Engineer: The target is a ribosomal protein L7Ae/L30e/S12e/Gadd45 domain-containing protein from the Terrabacteria group, with the sequence MNRNKVLGDLGLARRANKLILGEIAAWELMKKGKAILAFLASDAGKNTSKRLVDKSTTYQVRLIRDFTAVELEQAVGLANIKVIALADAQFAQLLIQAIDE

The starting design is a 92-residue minibinder: SLEESFSPAILNAFQAIVTAAEGGGDPDFLFLALAEFDQLEDDDDDEDSEELFQIIDDVYDEVIDENDDDDDNIDEKVIERLIELYRRLVSQ

The two are predicted to dock like this:
């Protein structure tokens, strides 16, 4: 995984308005079958983590848990970010390439 | 201080939903209401917090099933149903 490239690409996706932010907004995207990729802060709490893992499993969405809330917040330039989802195929592919490196 | 079986954090989240409704469904207020749910702390192991999240999950399922996937009003319809639920809870 190229961690710096993943975080940089998240910042690009944020500026392009391609990120879906927050657990509940991510649920909607997953339930509609539009979520390609999701991020869950590695230091998110027990119940938040269980709910997101269960949803990502149910709707077959790839879940990335390798980044802390602070890392995600700095990457997107917003406070209190624990969950990020993507439906945009181009940005999801860029992120997956960096994750798989 | 869960006299009605809800923590202050959960009641604050419901109050934010009511505030969004008083704003007439303005997208900025609906965004604020959803953000209040994302601010619930992870020490929300109490049964009422998990019940609230399950209610939100069920309401999303209902609204999505009743509407086209391309419906831009899904968030607004969910908020409207959550407000109706809140009104019933506080009227008891």
């Amino acid at each position: 995984m190229n961690r710096n490239k993943v975080l940089g690409d998240l910042g690009l996706a944020r500026r392009a308005n391609k990120l879906i932010l927050g657990e509940i907004a991510a649920w909607e995207l997953m339930k509609k079958g539009k979520a390609i990729l999701a991020f869950l802060a590695s230091d998110a709490g027990k119940n938040t983590s269980k709910r997101l893992v269960d949803k990502s499993t149910t709707y077959q969405v790839r879940l990335i848990r390798d980044f802390t809330a602070v890392e995600l917040e700095q990457a997107v330039g917003l406070a209190n970010i624990k969950v990020i989802a993507l439906a945009d195929a181009q940005f999801a592919q860029l992120l997956i390439q960096a994750i798989d490196e | 201080s869960l006299e009605e079986s809800f923590s202050p954090a959960i009641l604050n989240a419901f109050q934010a939903i009511v505030t969004a409704a008083e704003g007439g469904g303005d997208p900025d207020f609906l965004f604020l209401a959803l953000a209040e749910f994302d601010q619930l702390e992870d020490d929300d192991d109490d049964e009422d917090s998990e019940e609230l999240f399950q209610i939100i999950d069920d309401v999303y399922d209902e609204v999505i099933d009743e509407n086209d996937d391309d419906d831009d009003n899904i968030d607004e319809k969910v908020i409207e149903r959550l407000i109706e639920l809140y009104r019933r809870l506080v009227s008891q």

How does it sit?

Analyst: Mainly through its second and third helices. Binder Phe37, Phe53, Ile56 and Tyr60 gather around target Ile24, with Phe53 and Ile56 also against Trp27. Nearby, binder acids pair with target Lys31, Arg51, Lys55 and Lys82. All structures and outcomes here are computed, not measured in a lab.

Engineer: What happens with F53V and D70N?

Analyst: Predicted affinity decreases sharply. Binder Phe53 lies against target Ile24, Trp27 and Arg51, while Asp70 only grazes Lys34. The smaller valine may leave a gap, but the variant has no reliable pose to confirm it.

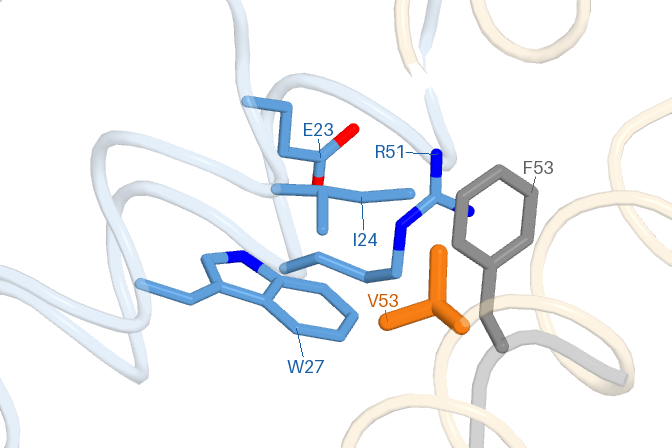
F53V overlaid on the earlier pose near target Ile24, Trp27 and Arg51, with the old side chain gray, the new orange and target residues blue. Dashes in these pictures mark polar contacts in a single prediction; only those that persist from model to model count as bonds in the text.

Engineer: And Q39Y with I56M?

Analyst: The pair is predicted to be very harmful. Originally, binder Gln39 rests on target Asn80, and Ile56 on Ile24 and Trp27. A bulky ring or a flexible methionine could disturb that fit, though the new placement is uncertain.

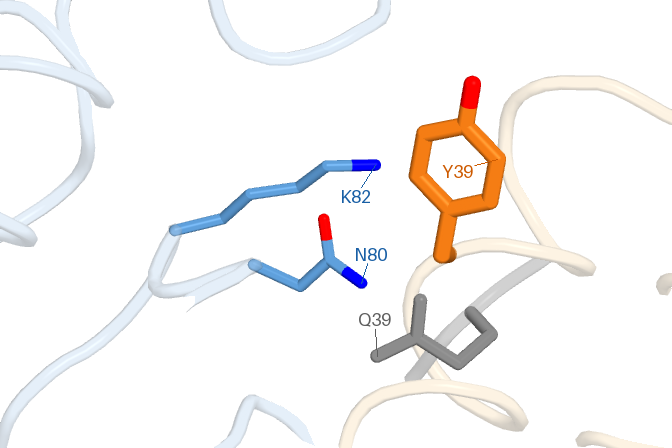
Q39Y beside target Asn80 and Lys82.

Engineer: What about D38Q and D57Q?

Analyst: That variant is much less likely to bind, by the model. Binder Asp38 hydrogen-bonds to the backbone of target Glu23 and Ile24, and Asp57 pairs with Lys31 and Lys55. Glutamine is longer and uncharged, so it may serve neither role. No dependable pose emerges.

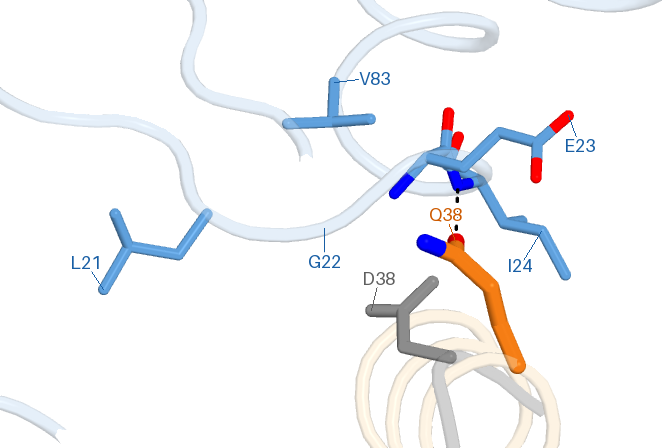
D38Q near target Gly22, Glu23 and Ile24.

Engineer: Suppose we combine F37Y, I56L, D57A and D61R.

Analyst: Predicted affinity falls steeply. Binder Asp57 and Asp61 both form salt bridges with target Lys31; alanine cannot, and arginine may repel it. Two side chains against target Ile24 also change, and without a settled pose the cause stays open.

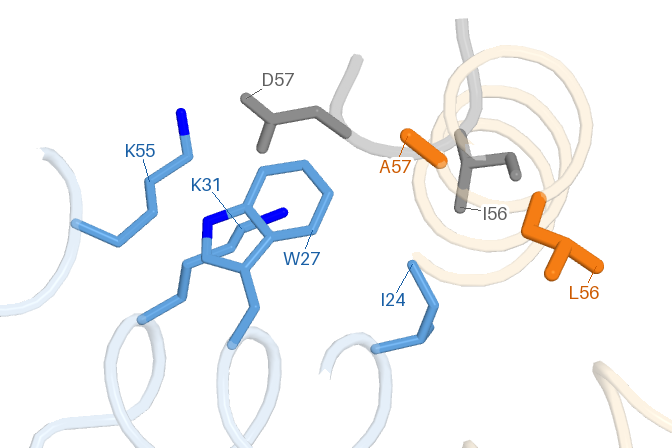
D57A and I56L with target Ile24, Trp27, Lys31 and Lys55.

Engineer: How do Q39E and F53Y fare?

Analyst: They are predicted to be harmless, with no clear gain. Binder Tyr53 keeps phenylalanine's contacts with target Ile24, Trp27 and Arg51, suggesting either ring fits. Binder Glu39 gives up the contact with target Asn80. The working design stays unchanged.

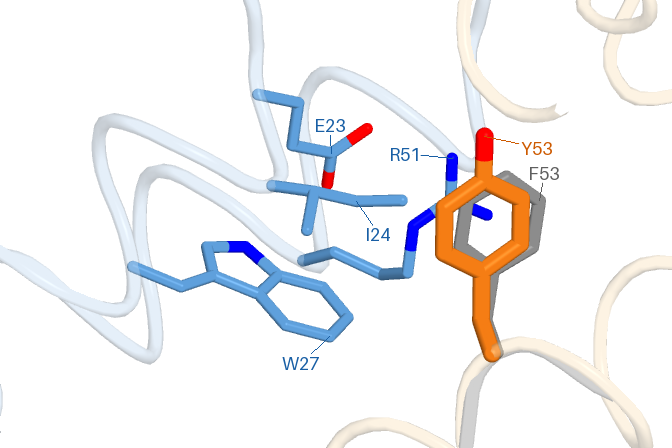
F53Y among target Ile24, Trp27 and Arg51.

Engineer: Take D38H, F53A, Y60W and D69Y together.

Analyst: Binding becomes far less likely, by the model, and the pose is unresolved. The binder gives up the ring at 53 and the backbone-bonding aspartate at 38, while enlarging Tyr60, which meets target Ile24, Glu28 and Lys31. Any of these could matter.

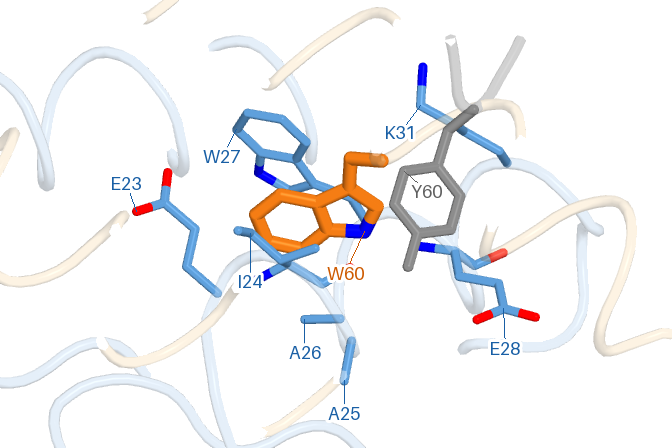
Y60W overlaid on the earlier pose near target Ile24, Glu28 and Lys31.

Engineer: What do D44S, E50A, D57A and D69N do?

Analyst: They bring a large decrease in predicted affinity. Four acids go, including binder Glu50, which pairs with target Arg51, and Asp57, which pairs with Lys31 and Lys55. Weaker attraction to this basic surface is plausible, but there is no trustworthy pose.

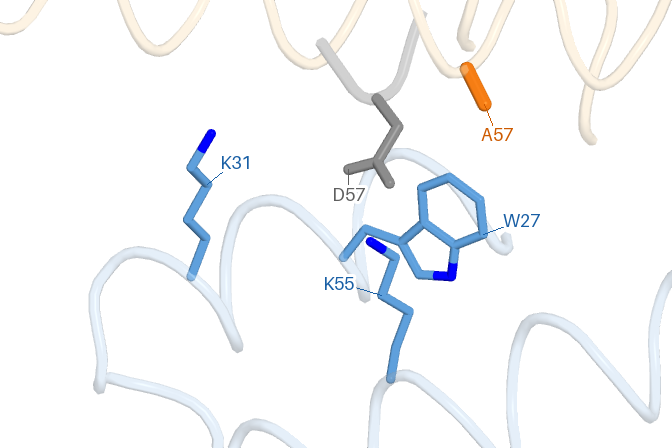
D57A beside target Trp27, Lys31 and Lys55.

Engineer: And I74T with D75L?

Analyst: Predicted affinity increases, and this becomes the working design. Binder Thr74 keeps isoleucine's contact with target Glu28 and adds a hydrogen bond to Lys32. Leu75 removes a negative charge near that glutamate, probably easing repulsion. Binder Tyr60 also gains a hydrogen bond to target Glu28, while Asp44 loses one to Asn47. Neither substitution can be credited alone.

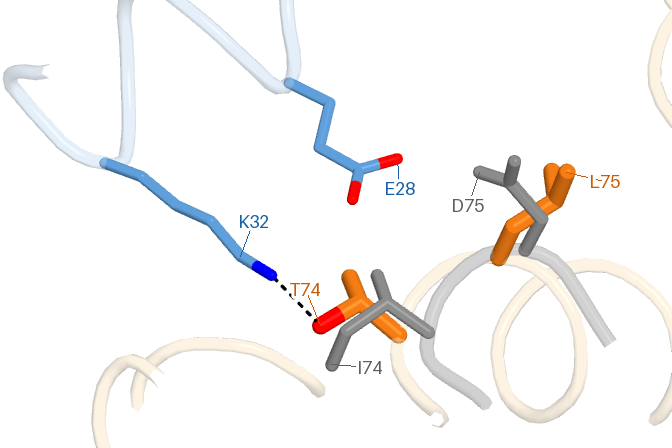
I74T and D75L with target Glu28 and Lys32.

Engineer: From there, what about F37W, D57W, I64E and L75Y?

Analyst: The set is predicted to be severely harmful. Three larger side chains may crowd the interface, one replacing binder Asp57 and its salt bridges. Ile64, which lies along target Lys31 and Lys32, becomes charged. The model cannot place this variant reliably.

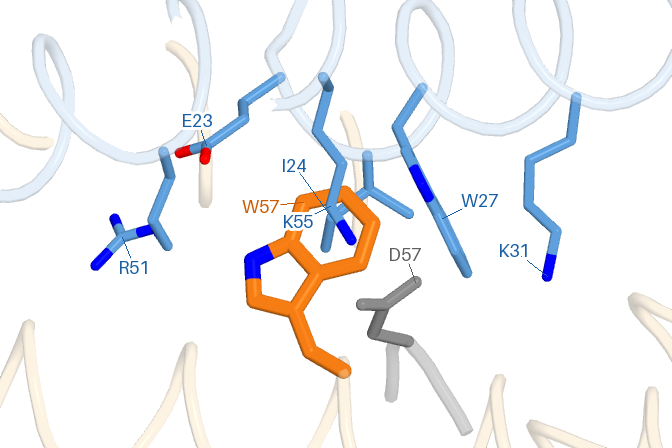
D57W near target Trp27, Lys31 and Lys55.

Engineer: How about D38T, Q39L, E41R and D71R?

Analyst: Predicted affinity decreases. Binder Thr38 touches target Ile24 but lacks aspartate's hydrogen bond to the Glu23 backbone. Binder Leu39 only brushes target Asn80, and Asp42 lets go of Gly45. These losses seem to outweigh a new backbone hydrogen bond from binder Arg71 to target Lys32.

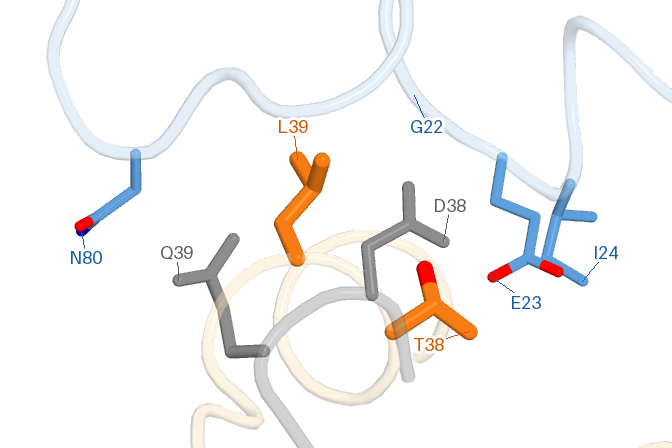
D38T and Q39L with target Gly22, Glu23, Ile24 and Asn80.

Engineer: What comes of S5L, A13M, E41I and E50D?

Analyst: This variant is more likely to bind, by the model, and all four carry forward. The substituted residues don't explain it: binder Leu5 and Met13 make no lasting contact, Ile41 grazes target Arg51, and Asp50 loses glutamate's salt bridge to it. The gain may come from elsewhere, as binder Asp28 now pairs with target Arg14, and binder Phe31 settles against target Leu21 and Leu78.

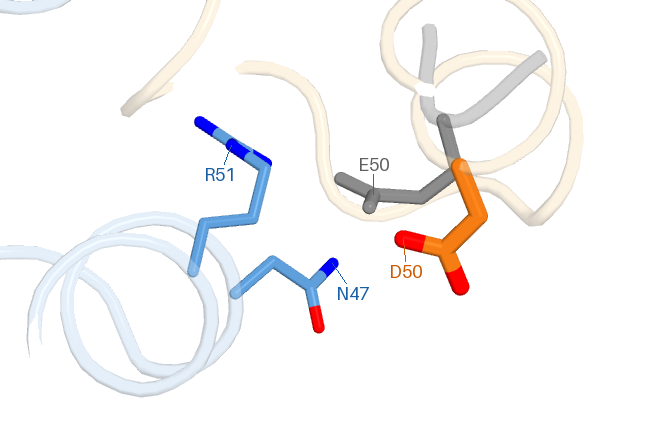
E50D beside target Asn47 and Arg51.

Engineer: And F31S with D65E?

Analyst: Predicted affinity drops heavily. Binder Ser31 loses the ring's contacts with target Leu21 and Leu78, and the Asp28 salt bridge to target Arg14 disappears. Binder position 65 has no stable contact either way, so I suspect serine is too short.

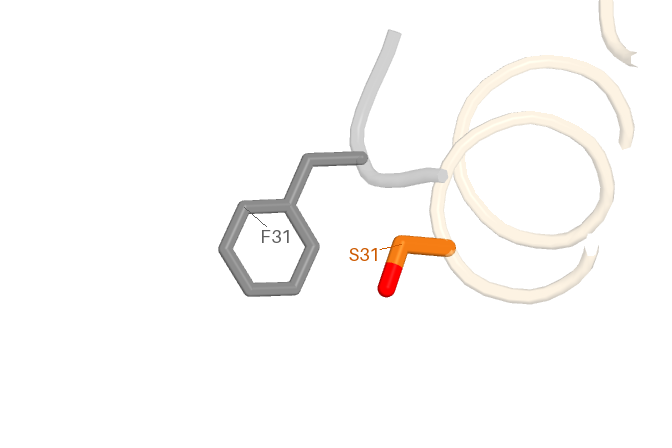
F31S, with the old binder overlaid on the new pose and no target residue close enough to draw.

Engineer: What about D42S and I64R?

Analyst: They are predicted to be strongly harmful, leaving no credible pose. Binder Asp42 hydrogen-bonds to target Gly45 and Thr48 and pairs with Lys82, a network serine is unlikely to sustain. Binder Arg64 would also put positive charge beside target Lys31 and Lys32.

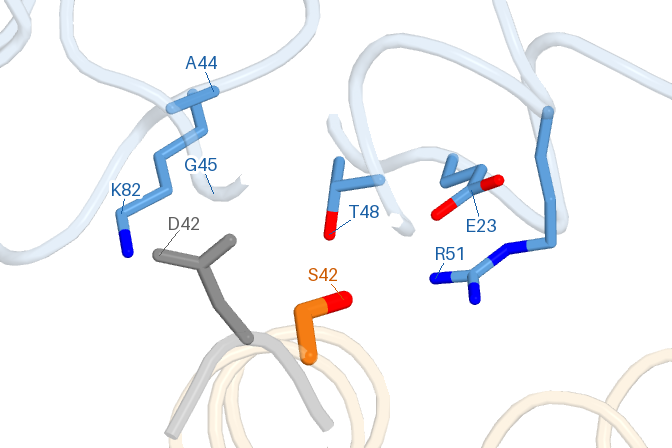
D42S near target Gly45, Thr48 and Lys82.

Engineer: How does S7T with F31Q compare?

Analyst: That pair is predicted to be helpful and joins the working design. Binder Gln31 still reaches target Leu21, unlike serine, though it loses Leu78. Reach may therefore matter more than aromaticity here. Binder Thr7 stays off the target and Gln39 loses a hydrogen bond to target Lys82, so the contacts don't explain the gain.

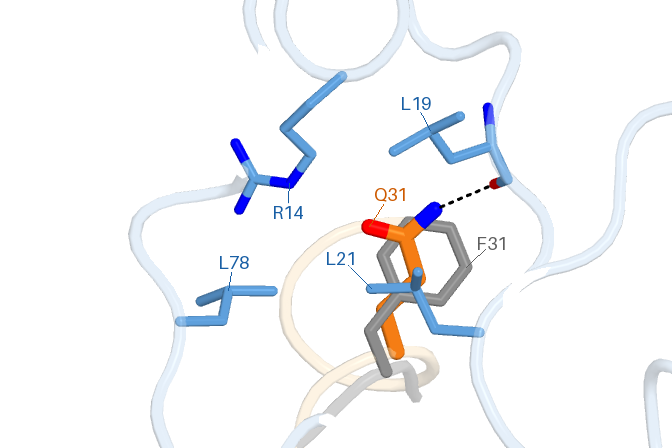
F31Q with target Arg14, Leu21 and Leu78.

Engineer: Consider A35D, D38N, Q39K and I41E.

Analyst: The model makes binding much less likely. Binder Asn38 loses the hydrogen bond to the target Glu23 backbone. Glu41 takes it up, but brings its own negative charge near that glutamate. Binder Lys39 leaves target Asn80, and the contacts with target Arg14 and Leu21 vanish, suggesting a wider loosening.

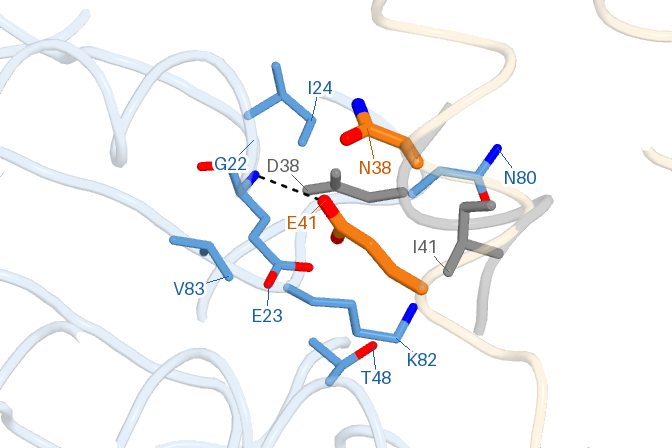
I41E and D38N near target Glu23, Thr48 and Asn80.

Engineer: And D45N with D71Q?

Analyst: Predicted affinity goes down, though contacts hardly change. Binder Asn45 still skims target Asn47, and Gln71 keeps the backbone hydrogen bond to Lys32. Removing two acids may weaken longer-range attraction to the target's lysines.

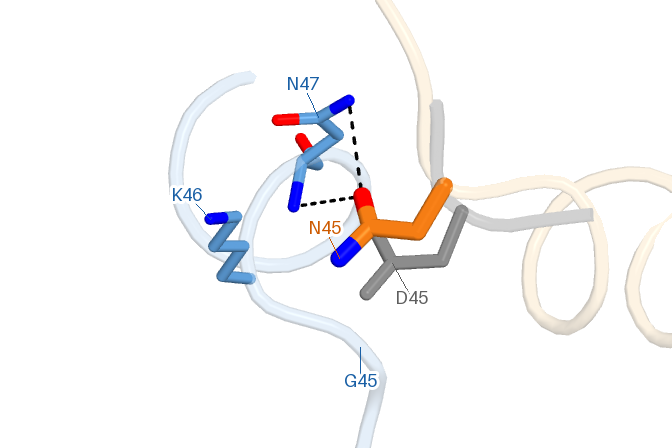
D45N beside target Gly45, Lys46 and Asn47.

Engineer: What if D42S comes with E80R?

Analyst: The combination is predicted to be harmful. Binder Ser42 merely grazes target Thr48 and Lys82, losing aspartate's hydrogen bonds and salt bridge. Binder Asp44 picks up target Gly45, apparently without compensating. Binder position 80 makes no lasting contact, which points toward Ser42, though the charge reversal could contribute.

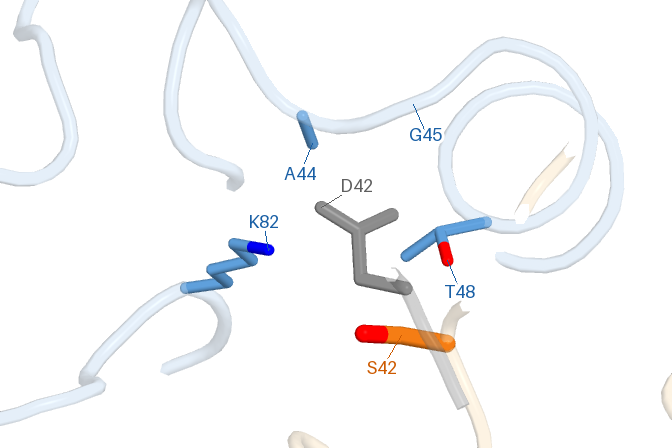
D42S with target Gly45, Thr48 and Lys82.

Engineer: What about D28G, D38N, D42R and D45Y?

Analyst: Predicted affinity decreases greatly, and the pose is undetermined. The binder loses its acidic partners for target Arg14 and Lys82, and Arg42 would face that lysine with like charge. Glycine may also destabilize the binder's helix.

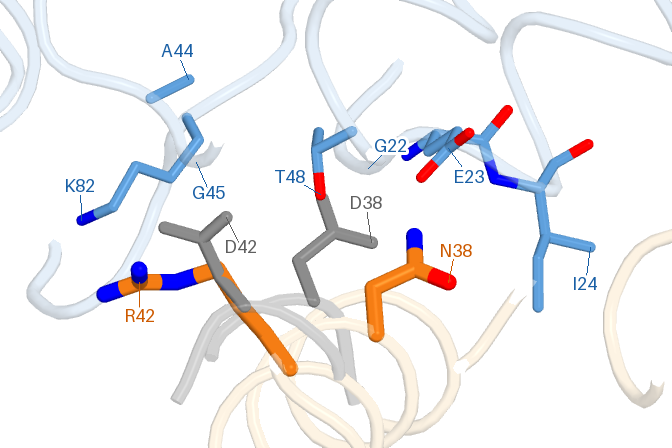
D38N and D42R near target Glu23, Gly45, Thr48 and Lys82.

Engineer: And Y60I with D68G?

Analyst: This variant is less likely to bind, by the model. Binder Ile60 keeps target Trp27, Glu28 and Lys31 but loses tyrosine's packing and backbone hydrogen bond with Ile24, probably for lack of length and a hydroxyl. Binder Asp42 also loses its polar network. Position 68 stays off the target.

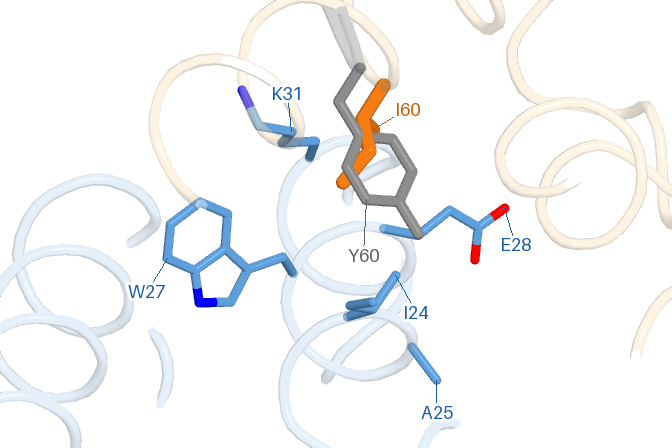
Y60I among target Ile24, Trp27, Glu28 and Lys31.

Engineer: Which design comes out best overall?

Analyst: The one carrying S5L, S7T, A13M, F31Q, E41I, E50D, I74T and D75L: SLEELFTPAILNMFQAIVTAAEGGGDPDFLQLALAEFDQLIDDDDDEDSDELFQIIDDVYDEVIDENDDDDDNTLEKVIERLIELYRRLVSQ

Its predicted affinity is far above the start's, with a confidently modelled interface. In this pose, binder Asp50 does pair with target Arg51, and Leu75 rests on Ile24 and Ala25.

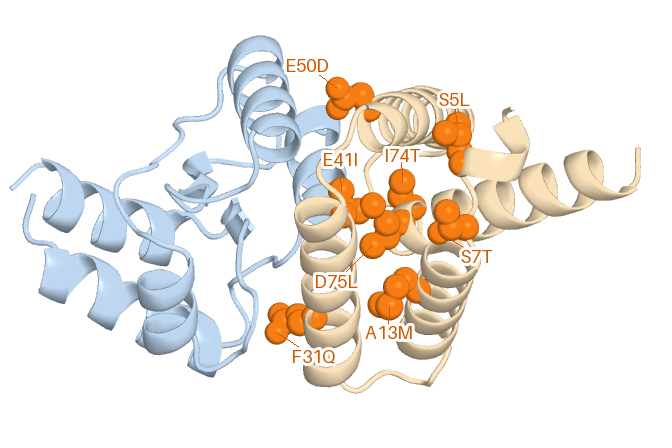
The final complex, target pale blue and binder pale orange, with side chains that differ from the start as orange spheres.

Engineer: So what does this target want from a binder?

Analyst: The predictions favor a hydrophobic center ringed by acids. Around target Ile24 and Trp27, that means binder Leu34, Phe37, Ile56, Tyr60 and an aromatic ring at 53. Binder Asp28 pairs with target Arg14, Asp42 with Lys82, Asp50 with Arg51, and Asp57 and Asp61 with Lys31, while Asp38 holds the Glu23 backbone.

At the edges, they favor a binder side chain at 31 long enough to reach target Leu21, and Thr74 with uncharged Leu75 near target Glu28. They disfavor shrinking the central rings, stripping acids, or placing arginine opposite the target's lysines. Since substitutions always come in groups, each single-position preference remains an inference.